Interface mutations in a minibinder against a VRR-NUC domain-containing protein

A binder at this site must cover exposed aliphatic and aromatic side chains while accommodating basic residues that are costly to remove from water. The mostly helical surface belongs to a VRR-NUC domain-containing protein from Armatimonas sp.

Target sequence: MPGKRRDGQLCLRGMASIRPRKPRAEVEAQEQRAFFVWLRLHARQFPELRWVHAIPNGLWLGPKRGADAVELGLTAGVWDVFVPVPSSGCHGLYIELKAGRNRLTNEQVAFRTALEPLGFRFVVCRSWIEAVETVCKYLGLEKLGGQ

Starting minibinder, 91 residues: MFSDEEIKKIGEKLVKEVAKALGDPDHPILIALTIIAEGGAFRILMNMVDLLEDGNEERLDKFLKTMFGDFGDELKKILKEVMEEVEKEKQ

Predicted complex (target, then binder):
Amino acid sequence: MPGKRRDGQLCLRGMASIRPRKPRAEVEAQEQRAFFVWLRLHARQFPELRWVHAIPNGLWLGPKRGADAVELGLTAGVWDVFVPVPSSGCHGLYIELKAGRNRLTNEQVAFRTALEPLGFRFVVCRSWIEAVETVCKYLGLEKLGGQ
Amino acid sequence: MFSDEEIKKIGEKLVKEVAKALGDPDHPILIALTIIAEGGAFRILMNMVDLLEDGNEERLDKFLKTMFGDFGDELKKILKEVMEEVEKEKQ
């Protein structure tokens, strides 16, 4: 469908937000950034949060650095965030942040299928706030803002 | 509406005013805001500004409370003041 111009011509600013939409990979990165900002803020009060970390499987490193990373142990299908703290009857928690309707890759499904019976928990989160809620529930933490 | 350059100025002013309000240059909230305003999380600042301009204050309140706890209300007040200051400078 043709759009309207700003003065009688097509005007993208008049039909959409002023800022261009970011790719889905960048949207997921922004959610993960917000989550790790939250972890840093609250690690003083809840020291367990200090050990939550990212596993950088999604970074493009080029063919030579990518091969070197695999030789050093980077493993396809491992989820992006790990909580290495036993809690809730589990040995640890993996979180994957997914934007919109993005699905787990086949490798990510295989990783979960292999490890979930071994006592690890796996949760897909659609926002950083869901990731915060997930970690707090898993660790038994109360968010004490204003209480 | 604010351009990206104006949002950068909003971020700089926000960090400065929050530093005054907290009185501690090593406060975790100030460190987090510096990452948001000057670091790789700049889109978070853009989204905060957009939520205020679009009148979505309820969503902004939830974001700020979750991220910054009890400081969230003061941060929102300072952000509004800084945005007004930058808006006036456009004239």

All structures and binding effects described here are computed predictions, and none is an experimental measurement. Each variant is made from, and compared with, the reference, meaning the best design up to that point. Mutated positions always belong to the binder.

Variant 1. Where I changes to F at position 29 and T to S at position 66, predicted affinity slips. In the reference, I29 grazes target L41, while T66 lies against target W128 and forms a backbone hydrogen bond with target W38. The variant cannot be placed reliably, so either the added ring or the lost threonine methyl could be responsible.

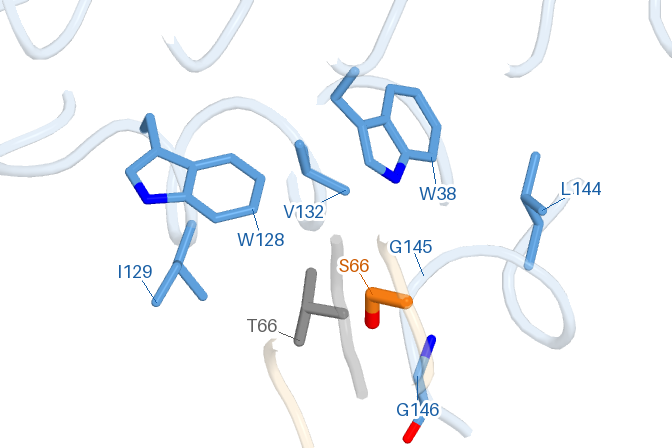
T to S at position 66 near target W38, W128, I129 and V132, with the old side chain gray, the new one orange and target residues blue. In every panel, a dashed line is a polar contact in that particular model; some don't hold up in repeat predictions, and the text doesn't count them.

Variant 2. Mutating I to L at position 44 and M to R at position 67 is predicted to impair binding. Reference I44 touches target A34, and M67 nestles among target A34, V37, W38, L41 and W128. No dependable complex emerges. Burying a charge there is probably costly, although the leucine may also contribute.

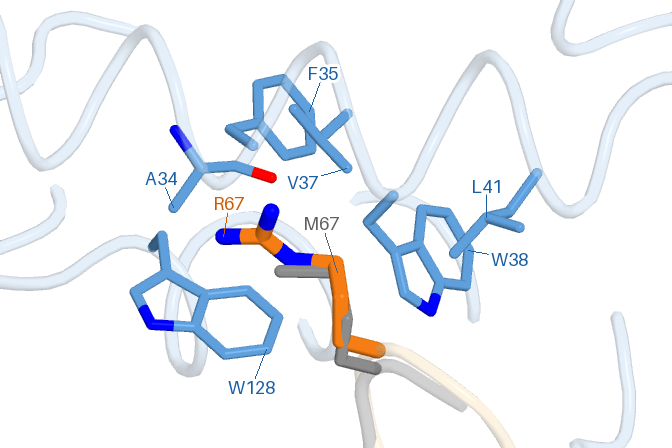
M to R at position 67, overlaid on the earlier pose, among target A34, V37, W38, L41 and W128.

Variant 3. With G to L at position 40 in place, the binder is expected to underperform the reference. This loop glycine makes backbone hydrogen bonds with target Q30 and R33. Leucine may obstruct that close approach or strain the loop, but the variant's geometry is uncertain.

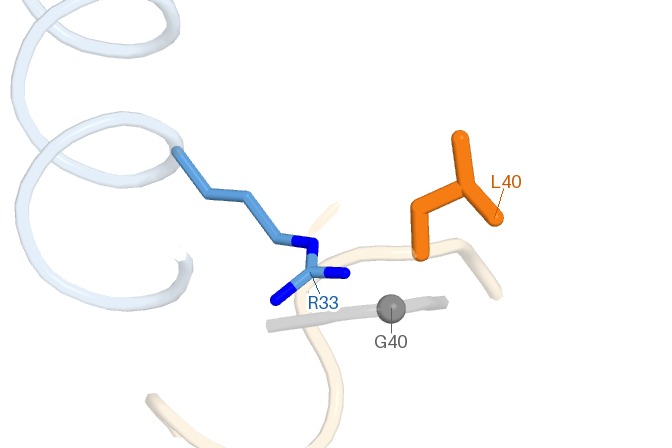
G to L at position 40 beside target R33.

Variant 4. The variant with P to K at position 28 and D to T at position 70 binds less tightly than the reference in the model. P28 rests against target R44, whereas D70 has no persistent target partner. Lysine plausibly repels the arginine, though the new contacts are unresolved and neither mutation is tested alone.

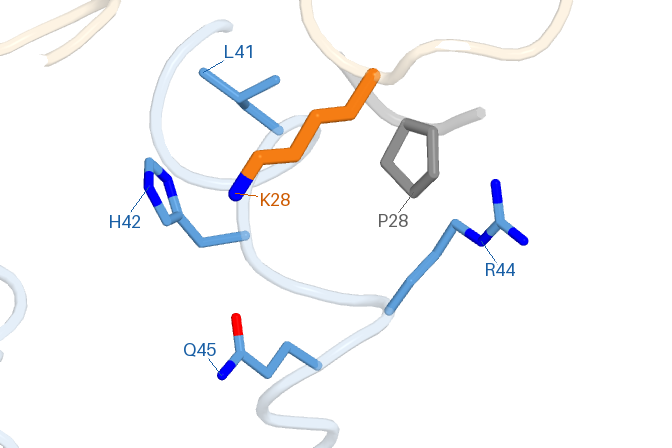
P to K at position 28 near target L41, H42 and R44.

Variant 5. Where R becomes D at position 43 and M becomes F at position 67, computed affinity falls. Reference R43 lies against target K22 and Q30, and M67 occupies the hydrophobic patch around target W38. The pair reverses a charge and exchanges a flexible chain for a rigid ring. Without a trustworthy structure, this variant cannot separate those effects.

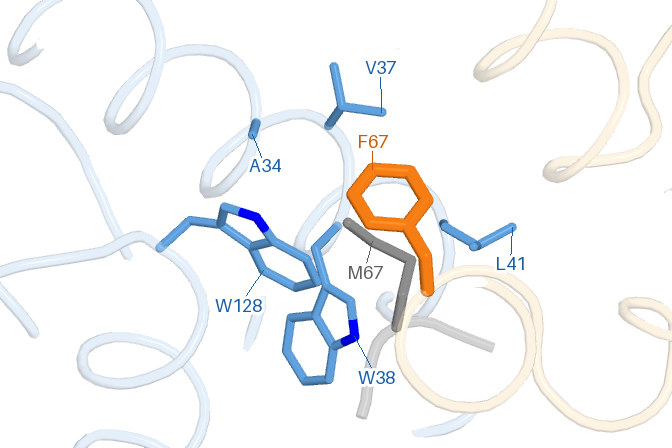
M to F at position 67 among target A34, V37, W38, L41 and W128.

Variant 6. Changing A to F at position 32 and M to Y at position 46 appears to weaken modelled binding. A32 meets target L41 in the reference, and M46 meets target R19. Either aromatic ring might crowd its partner, but the binder's placement is too uncertain to tell.

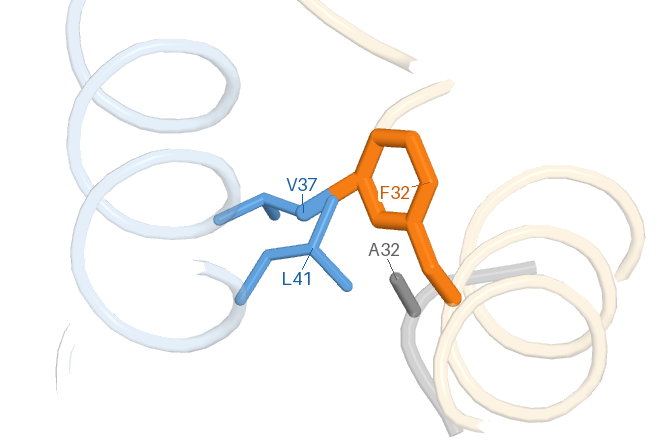
A to F at position 32 beside target V37 and L41.

Variant 7. With R to K at position 43 and F to R at position 68, the binder is predicted to trail the reference. Its contacts cannot be assigned. Lysine retains a positive charge at a position near target K22, and arginine replaces a ring that covers target L41, presumably sacrificing nonpolar packing.

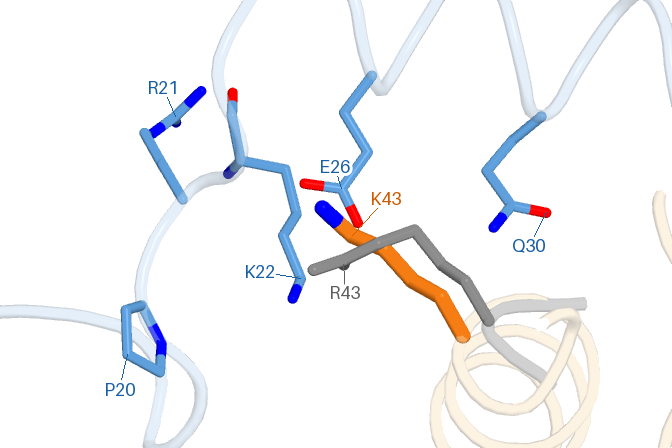
R to K at position 43, overlaid on the earlier pose, near target K22, E26 and Q30.

Variant 8. The variant with R to D at position 43 alone is predicted to bind far more tightly than the reference. This helix 3 position keeps its contact with target Q30 but trades a like-charge encounter with target K22 for a salt bridge to target R33, which likely explains the gain. By comparison, F67 is implicated in the decline of variant 5. This design becomes the reference.

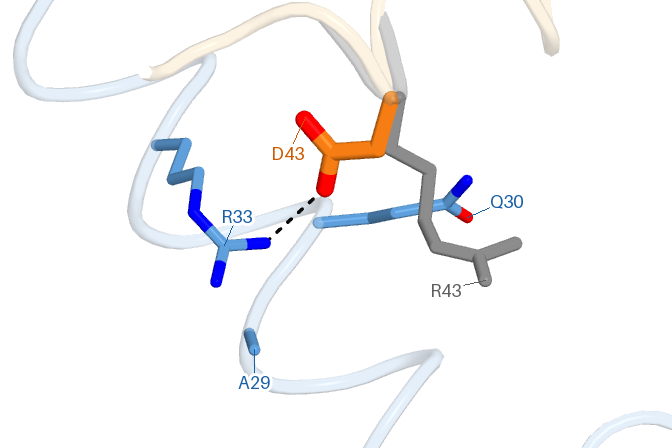
R to D at position 43 near target Q30 and R33, with the old binder overlaid on the new pose.

Variant 9. Where A changes to F at position 41 and D to N at position 43, predicted affinity drops sharply, and no clear binding arrangement remains. Loop residue A41 only brushes target R33 and V37 in the reference. Phenylalanine may not fit there, and neutral asparagine cannot preserve the salt bridge to target R33.

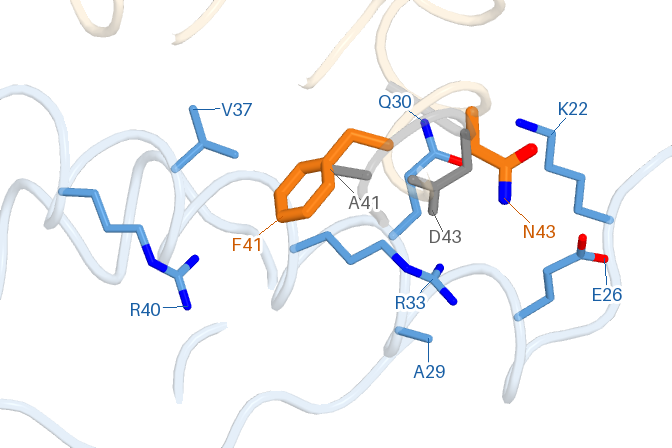
A to F at position 41 and D to N at position 43 near target Q30, R33 and V37.

Variant 10. Mutating I to E at position 31 and R to Y at position 59 is expected to improve binding. Neither original residue contacts the target consistently. Now E31 in helix 2 forms salt bridges with target R40 and R44, Y59 in helix 4 covers target I129, and binder N47 reaches target Q30. Charge pairing and packing may both help, and both mutations are carried forward.

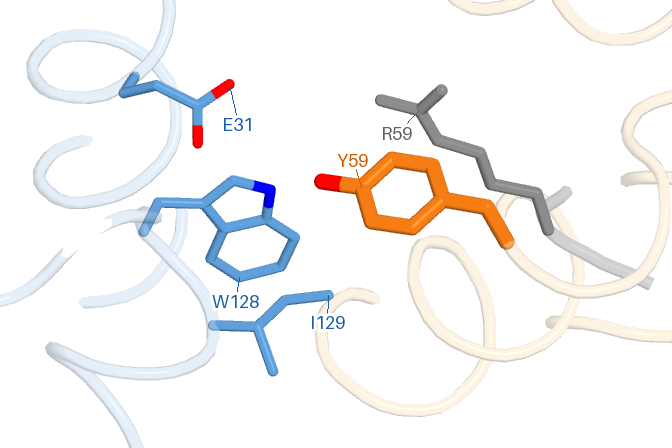
R to Y at position 59 near target W128 and I129.

Variant 11. With D to N at position 50 in place, the binder roughly matches the reference in computed affinity. Packing and a salt bridge with target R19 dwindle to a glancing contact, while binder D26 gains a backbone hydrogen bond to target R44. The bridge may be worth little, or its loss may be offset. The reference keeps D50.

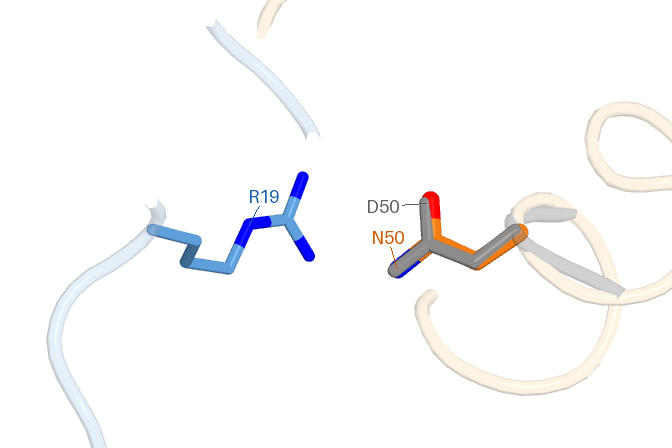
D to N at position 50 beside target R19, with the old binder overlaid on the new pose.

Variant 12. The variant with I to Q at position 44 and F to G at position 63 forms a weaker predicted complex. I44 lies against target R33 and A34; glutamine keeps the latter contact and hydrogen bonds to target E31 and W128. Glycine gives up most of F63's packing against target W128. The binder shifts, its D43 switches from target R33 to K22, and its N47 and M67 leave target Q30 and A34, respectively. The new interactions apparently do not repay these losses.

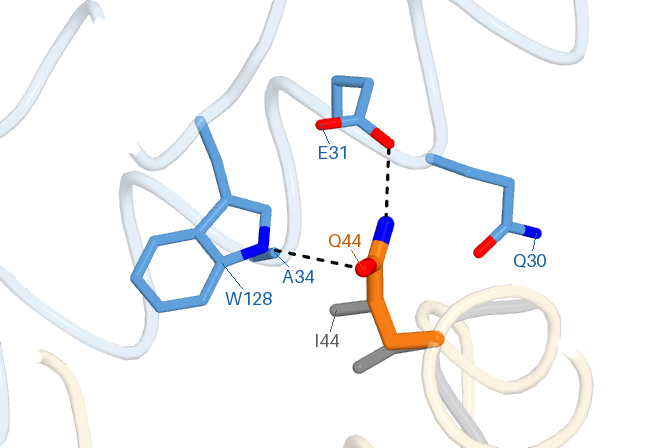
I to Q at position 44 near target E31, A34 and W128, with the old binder overlaid on the new pose.

Variant 13. Where I becomes E at position 35 and N becomes S at position 47, predicted affinity climbs. I35 simply leans on target R40, whereas glutamate forms a salt bridge with it. Serine likewise turns a packing contact with target Q30 into a hydrogen bond. Either polar match could account for the gain, and both enter the reference.

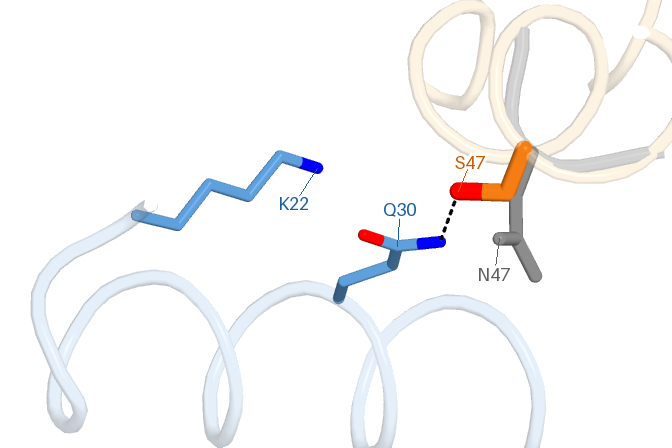
N to S at position 47 near target K22 and Q30, with the old binder overlaid on the new pose.

Variant 14. Changing Y to F at position 59 and F to W at position 68 is predicted to impair binding severely. The original rings contact target I129 and L41, respectively. The larger indole may not fit, or the tyrosine hydroxyl may matter, but no reliable structure is available to decide.

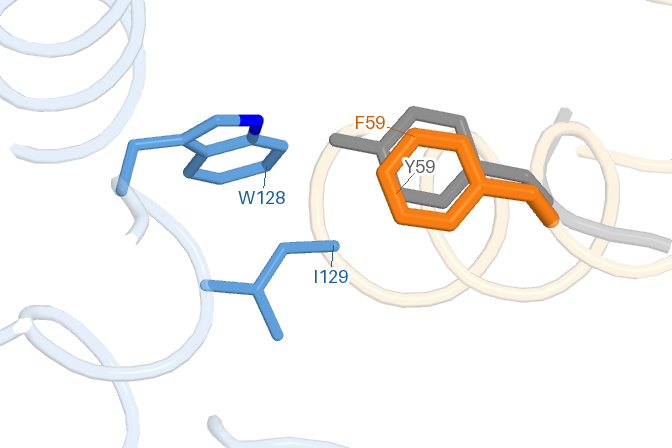
Y to F at position 59, overlaid on the earlier pose, near target W128 and I129.

Variant 15. With D to Q at position 43 in place, the modelled binder underperforms the reference. Glutamine still touches target Q30 and adds a hydrogen bond to target E26, but the bridge to target R33 disappears and the binder shifts. A neutral hydrogen bond seems a poor substitute for that charge pair.

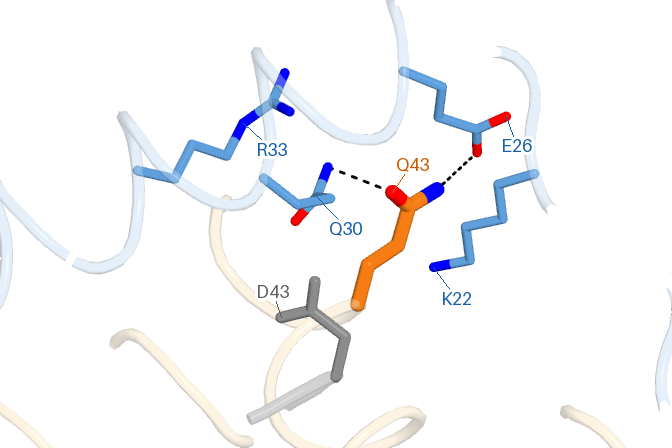
D to Q at position 43 among target K22, E26, Q30 and R33.

Variant 16. The variant with D to Q at position 43 and D to K at position 50 is expected to bind far less tightly than the reference. The salt bridges to target R33 and R19 vanish, as does binder F2's backbone hydrogen bond to the latter. K50 finds no lasting partner. Because Q43 alone costs less and N50 is tolerated, repulsion from target R19 plausibly adds to the penalty.

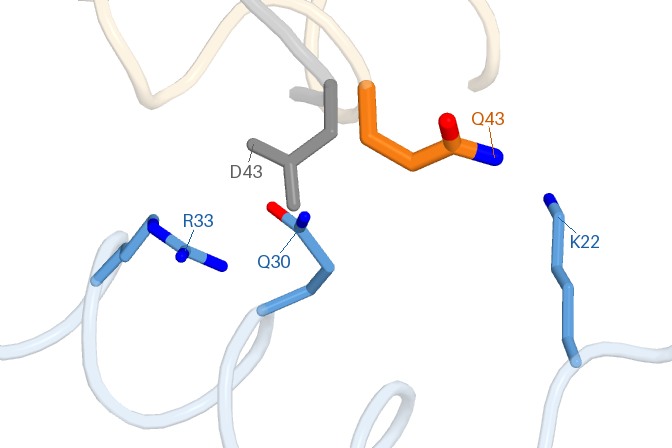
D to Q at position 43 near target K22, Q30 and R33.

Variant 17. Where D changes to T at position 43 and K to M at position 90, computed affinity slips. Threonine stays against target Q30 but makes no salt bridge to target R33. Position 90, in helix 5, has no sustained target contact in either form, so the missing carboxylate is the likelier cause.

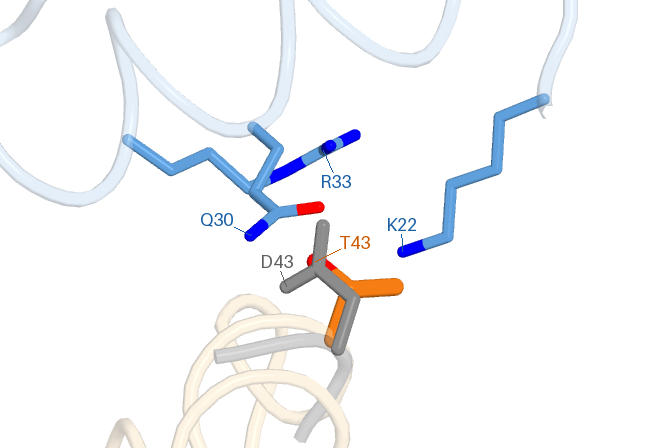
D to T at position 43 near target K22, Q30 and R33.

Variant 18. Mutating M to T at position 1 and D to Y at position 50 appears to have little effect on predicted binding. The previously unengaged first residue now skims target R19. Tyrosine forfeits the salt bridge but lies against target I18 and R19, which may compensate. The reference is unchanged.

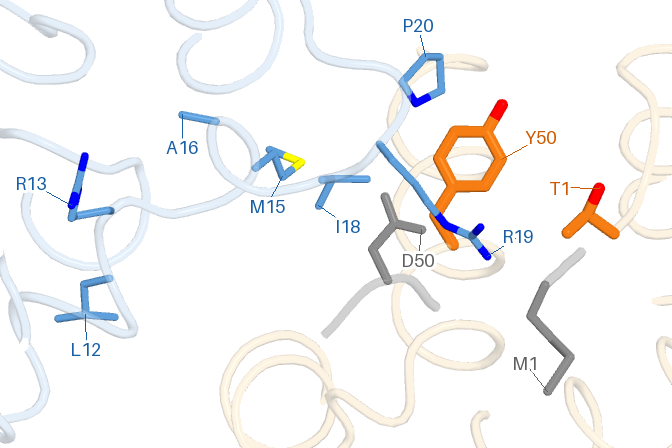
M to T at position 1 and D to Y at position 50 near target I18 and R19.

Variant 19. With A to F at position 32 and T to L at position 66, the binder is predicted to fall far below the reference. A32 adjoins target L41, while T66 fits against target W128, I129 and V132 and keeps its backbone hydrogen bond with target W38. Both replacements are larger, which suggests crowding, although the resulting complex is poorly defined.

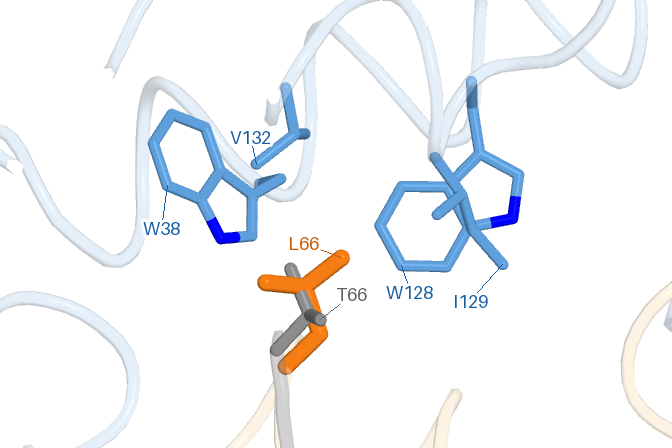
T to L at position 66 among target W38, W128, I129 and V132.

The best design overall is variant 13, which has a confidently modelled interface and is predicted to bind far better than the start. It carries I to E at positions 31 and 35, R to D at position 43, N to S at position 47, and R to Y at position 59.

Final sequence: MFSDEEIKKIGEKLVKEVAKALGDPDHPILEALTEIAEGGAFDILMSMVDLLEDGNEEYLDKFLKTMFGDFGDELKKILKEVMEEVEKEKQ

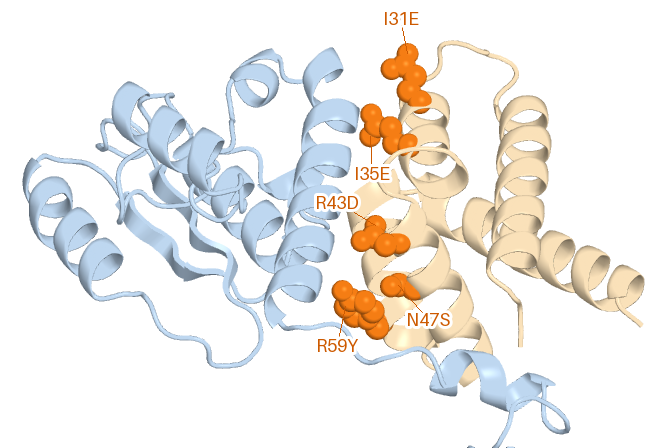
The final complex, with the target pale blue, the binder pale orange and side chains that differ from the start as orange spheres.

The predictions favor a binder that pairs acidic side chains with this target's arginines. The clearest case is aspartate at position 43, facing target R33, where arginine and glutamine are each inferior as single changes. Glutamate at position 35, facing target R40, and serine at position 47, bonding to target Q30, are supported as a pair. So are binder E31 and Y59, although the E31 salt bridges are not among the final design's contacts. Position 50 accepts aspartate, asparagine or tyrosine beside target R19.

The predictions also favor preserving close nonpolar packing. Flexible binder M67 sits among target A34, V37, W38 and W128, supported by the aromatic rings of binder Y59, F63 and F68, aliphatic I44, and compact A32 and T66. Glycine is preferred to leucine at loop position 40. The changes to avoid are positive charge near the target's basic residues, charged or polar replacements within the hydrophobic patch, and added bulk at its close contacts, though most of these cautions rest on paired mutations whose separate effects are unknown.